# Side-chain variation in a minibinder against a RES domain-containing protein

The target is a RES domain-containing protein from Gammaproteobacteria.

Target sequence: MIDIDTLPGSETNEPVYRVILSRYPQIHLFERVSNPQDWDVLYAVESLTNPRLRDEVGDIRLVPPEDRVYGDGASWIMAAFTHPPVDGRGGRFNRDFGIYYCAADEAVAIAESSFHRARFLRESRIDKTTQEMRVIRAQLGPTTLQDVRHLVGDAIYDPDDYGEAQTLGDTLRAANSFGIHYQSVRAKGECYGVMRPKALTDAIHWRYLRYHYEQGTVVNVESLDGSGKR

Starting minibinder sequence: SEALEKAKRLLEYIRRKVRRGELDYYAIGKVAMQLKGIAIKLDLPKDLHQIVHEFAFGEIEEVFANAEKYVEKFVEELKKVLAQ

Every structure and binding outcome described here is computed rather than measured.

## Contacts around target residues 120–125

The first candidate carries K36R in binder helix 2, where the lysine rests against target F120 and hydrogen-bonds to S124. Predicted binding is greatly improved, and this becomes the working design. Arginine keeps both partners, adding a salt bridge to target E123 and a hydrogen bond to the F120 backbone. Its guanidinium group probably helps by serving several acceptors at once.

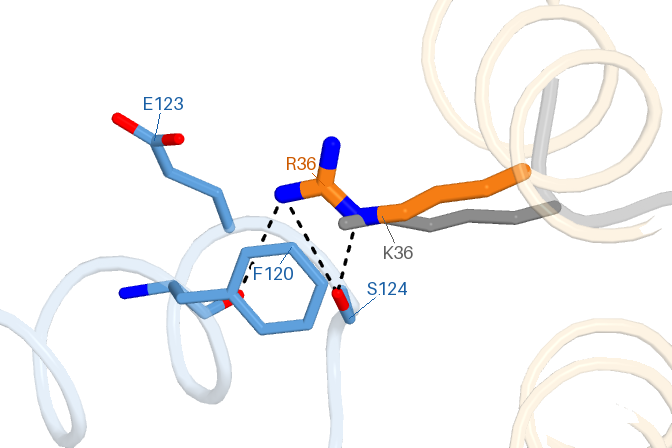
K36R beside target F120, E123 and S124, with the old side chain gray, the new one orange and target residues blue. Dashes in these pictures mark polar contacts in a single prediction; only those that persist from model to model count as bonds in the text.

In helix 3, H49W replaces a histidine that lies against target S124 and R125 and hydrogen-bonds to the S124 backbone. The candidate comes out behind in the prediction. Tryptophan touches the same residues without that bond, while binder R36 loses its links to target E123 and the F120 backbone, suggesting that the bulky indole disturbs its neighbours.

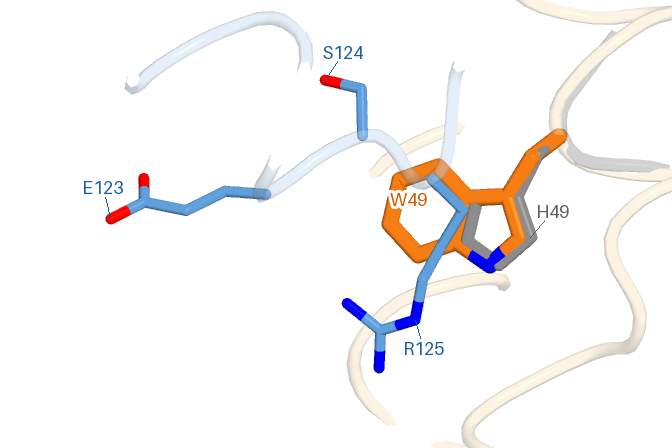
H49W with target E123, S124 and R125.

I40K alters a helix 2 isoleucine that touches target E123. The result is a predicted loss, although lysine forms a salt bridge with that glutamate. The contacts do not explain this; possibly a second cation adds little where binder R36 already pairs with the acid.

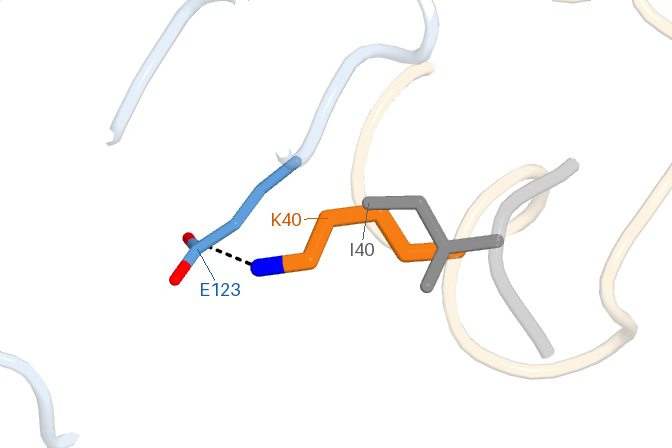
I40K next to target E123.

## The flanks and centre of the interface

Y26R/D43E changes a helix 2 tyrosine lying against target R54 and a loop aspartate paired with target R125. Predicted binding is unchanged, and neither mutation is kept. The arginine forms a salt bridge with target D55, whereas the glutamate finds no lasting partner, so the effects may cancel.

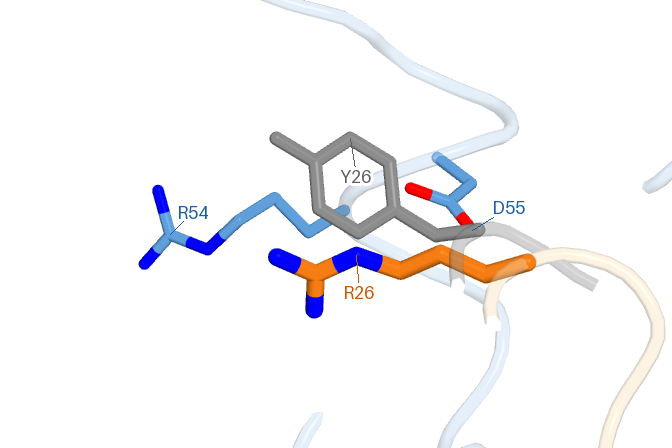
Y26R with target R54 and D55.

F57Q removes a helix 3 ring that sits against target L21 and F120, at a position whose backbone hydrogen-bonds to target R23. Predicted binding is reduced. Glutamine trades these contacts for a hydrogen bond to target Q131, and binder H53 parts from target T129. A polar amide is probably a poor cover for this hydrophobic patch.

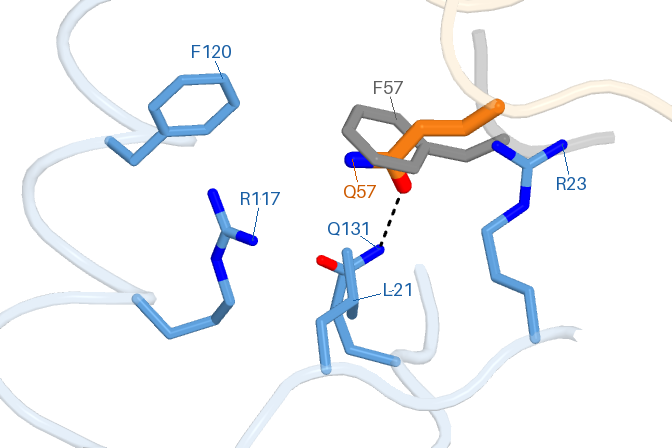
F57Q among target L21, R23, R117, F120 and Q131.

## The target helix end and the loop through D127

K46Y/H49T replaces two helix 3 residues, the lysine paired with target D127 and the histidine bonded to the target S124 backbone. A large predicted loss follows. Tyrosine lies against target I126 and D127, and threonine hydrogen-bonds to the target R125 backbone. Losing the charge pair, the ring at position 49, or both could be responsible.

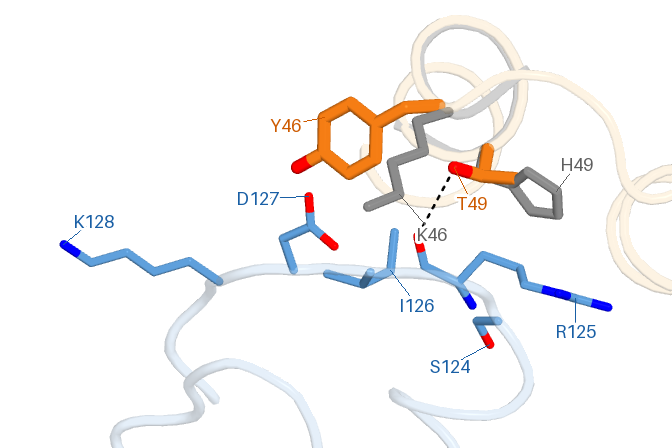
K46Y/H49T along target residues S124 to K128.

R36K/K46W exchanges the arginine that engages target F120, E123 and S124, together with the lysine facing target D127. This candidate falls far behind in the prediction. It cannot be placed reliably on the target, so no new contacts can be read. Undoing K36R probably accounts for much of the loss, leaving the tryptophan's share unknown.

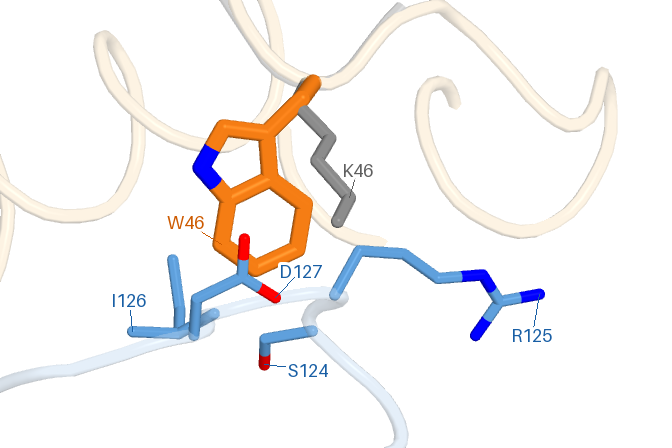
K46W near target S124 to D127, with the variant laid onto the earlier design's pose.

In R36M/I40V, the same arginine changes along with the isoleucine touching target E123. Predicted binding is sharply reduced, and the binder's position is again uncertain. Methionine cannot reproduce arginine's salt bridge or donate its hydrogen bonds, a plausible cause, though valine may contribute. The working design still carries only K36R.

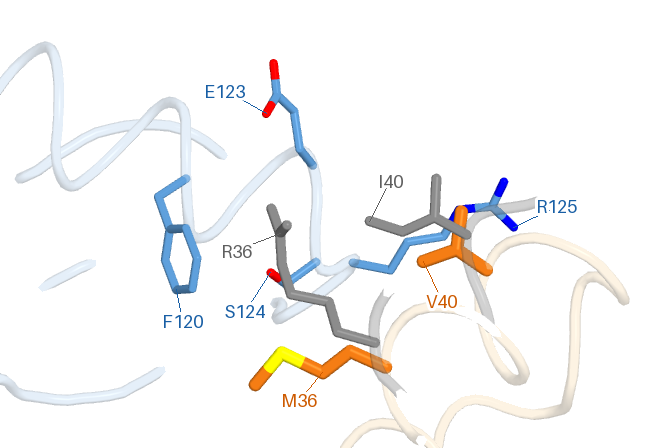
R36M/I40V with target F120, E123, S124 and R125.

## The surface around target Y24

Y25L, at the start of binder helix 2, replaces a tyrosine that contacts target R23 and Y24. The candidate comes out ahead in the prediction and becomes the working design. Leucine stays against target Y24, and binder F57 gains contact with target Q131, although binder D24 now lies near the like-charged target E56. A compact hydrophobic group may fit here more easily than a phenol ring.

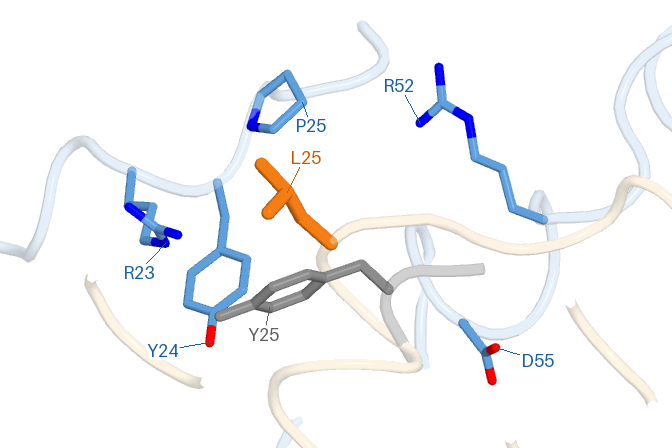
Y25L among target R23, Y24, P25, R52 and D55.

L25D places an acid where that leucine meets target Y24. Here the prediction shows a loss. The binder shifts, and aspartate keeps the Y24 contact while reaching target P51, R52 and D55, but the salt bridge from binder K30 to D55 disappears. Repulsion from D55 and the cost of partly burying a charge may outweigh the new hydrogen bonds to the target backbone.

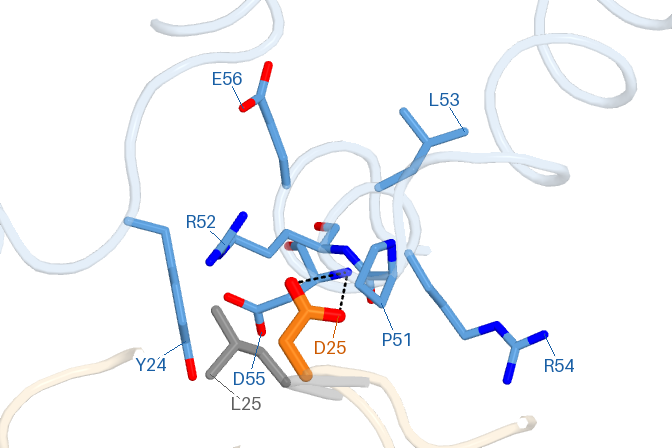
L25D with target Y24 and P51 to E56, the old binder laid onto the new pose.

## The binder's loops and helix 3

D24T/H49F changes the loop aspartate that touches target R52 near E56, and the histidine bonded to the target S124 backbone. The pair yields a predicted gain, and both mutations enter the working design. Threonine retains the R52 contact, removes the like-charge pairing and hydrogen-bonds to target D55. Phenylalanine lies against target S124 and R125 without a hydrogen bond. Binder K17, G21 and Y26 gain contacts with target D55, R52 and Y24, respectively, while binder K30 and I40 lose theirs with D55 and E123. Relieved repulsion and better ring packing are both plausible, but neither mutation is tested alone.

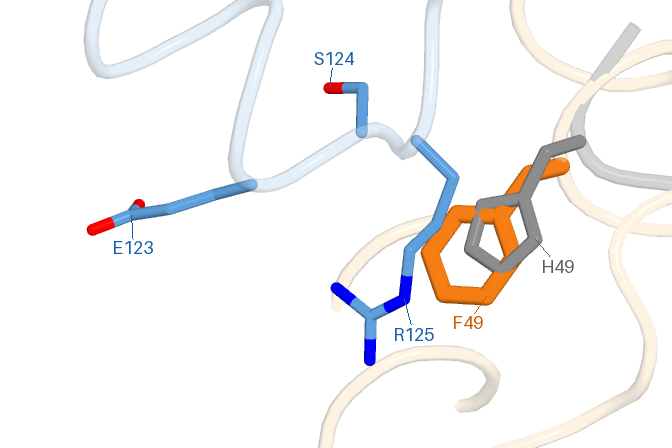
H49F beside target E123, S124 and R125.

F49W/G58E enlarges the ring facing target S124 and R125 and replaces a loop glycine whose backbone bonds to target R23. Predicted binding is reduced. Both positions keep those contacts, yet binder L25 leaves target R23 and binder R36 loses its bond to the target F120 backbone. That bond also vanishes with H49W, which points to indole bulk without excluding an effect of G58E.

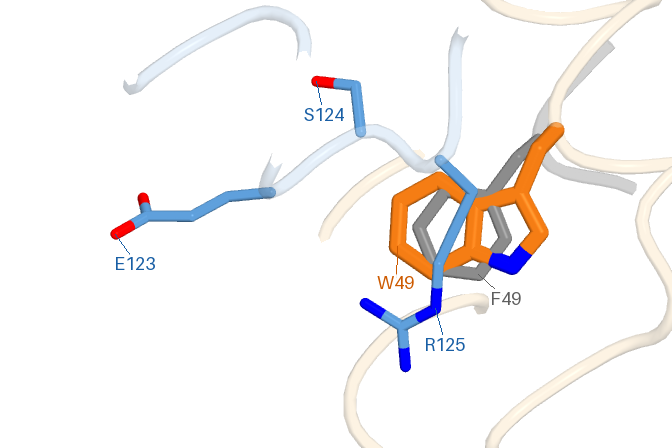
F49W beside target E123, S124 and R125.

Q50D alters a helix 3 glutamine that only grazes target I126. The candidate is level in the prediction and is not retained. Aspartate is equally peripheral, which may explain the tolerance, although binder K46 and H53 lose their links to target D127 and T129 at no evident cost.

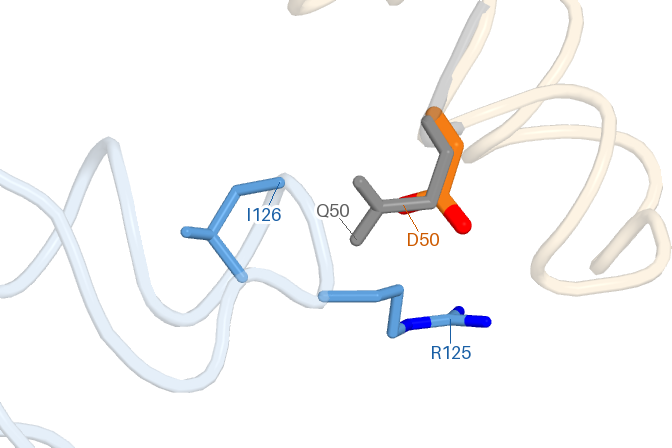
Q50D near target R125 and I126.

## Helix 1 and the interface rim

I14L/V18E changes two helix 1 residues, neither in sustained contact with the target. Predicted binding stays about the same, and the working design stands. The replacements also make no lasting contact, presumably because they lie outside the interface.

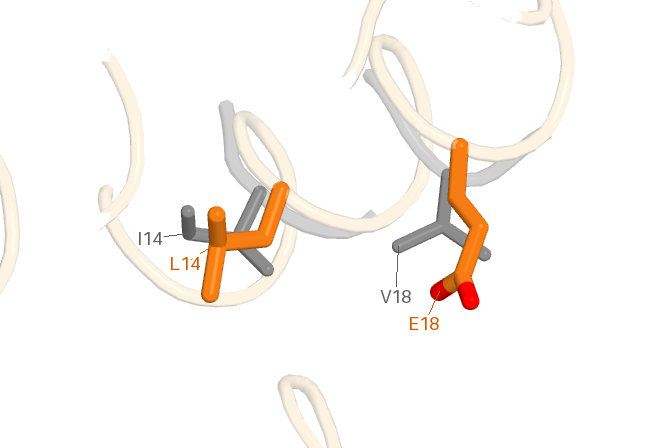
I14L/V18E, with no target residue close enough to be drawn.

L23E replaces a binder loop leucine that brushes target R52. There is no clear predicted gain or loss, so leucine stays. Glutamate forms a salt bridge and a backbone hydrogen bond with R52, but competition from water may leave little net benefit.

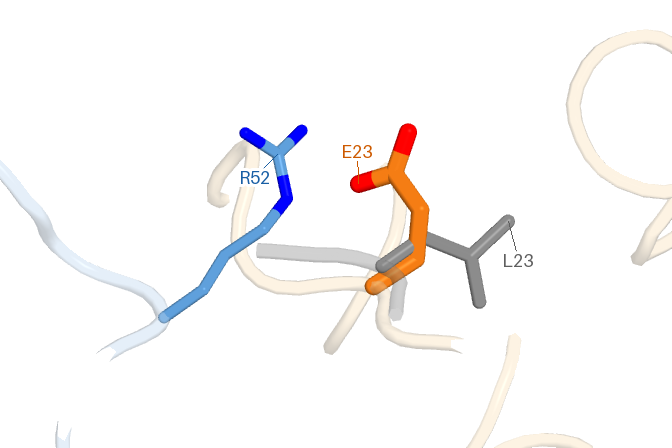
L23E next to target R52.

Q50E puts an acid of similar size in place of the glutamine skimming target I126. Predicted binding is unchanged, and the mutation is set aside. Glutamate has no persistent target partner, consistent with a minor role for this position.

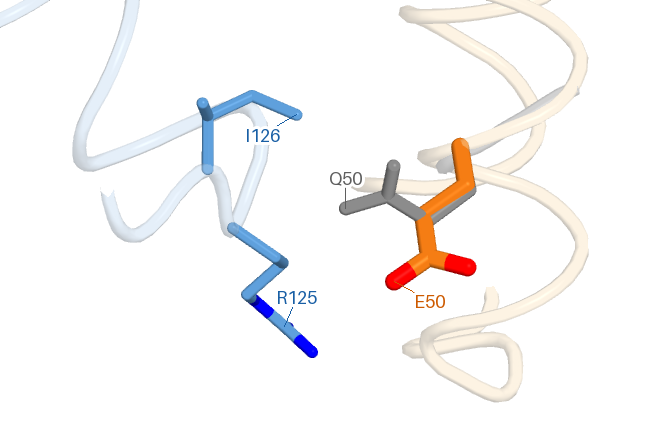
Q50E near target R125 and I126.

## The interface as a whole

The best design overall carries D24T/Y25L/K36R/H49F. It comes out far ahead of the starting design in the prediction, with a confidently modelled interface.

Final sequence: SEALEKAKRLLEYIRRKVRRGELTLYAIGKVAMQLRGIAIKLDLPKDLFQIVHEFAFGEIEEVFANAEKYVEKFVEELKKVLAQ

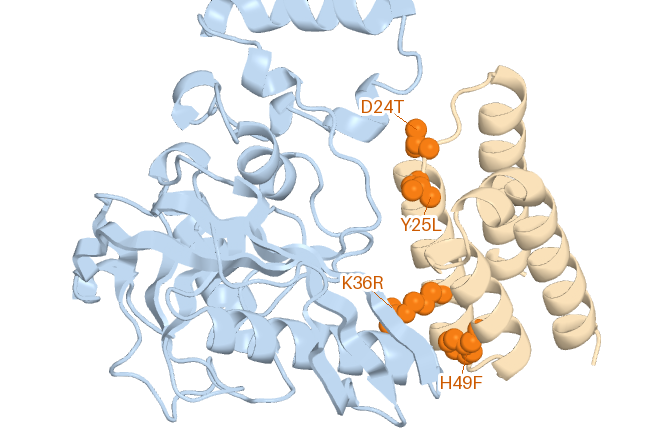
The final complex, with the target pale blue, the binder pale orange and side chains that differ from the start as orange spheres.

The predictions most clearly favor arginine at binder position 36, where it engages target F120, E123 and S124. They also favor phenylalanine at 57, covering target L21 and F120, and a compact hydrophobic residue such as leucine at 25, against target Y24. Neutral threonine at 24 and phenylalanine at 49 are supported as a pair. Lysine at 46 complements target D127, although its contribution is never isolated, and the backbone of binder residues 56–58 holds target R23.

The predictions disfavor tryptophan at 49, aspartate at 25, lysine at 40, glutamine at 57 and the tested replacements of R36. Binder positions 14, 18, 23 and 50 tolerate the mutations tried, and a new salt bridge from position 23 or 40 is not enough for a predicted gain.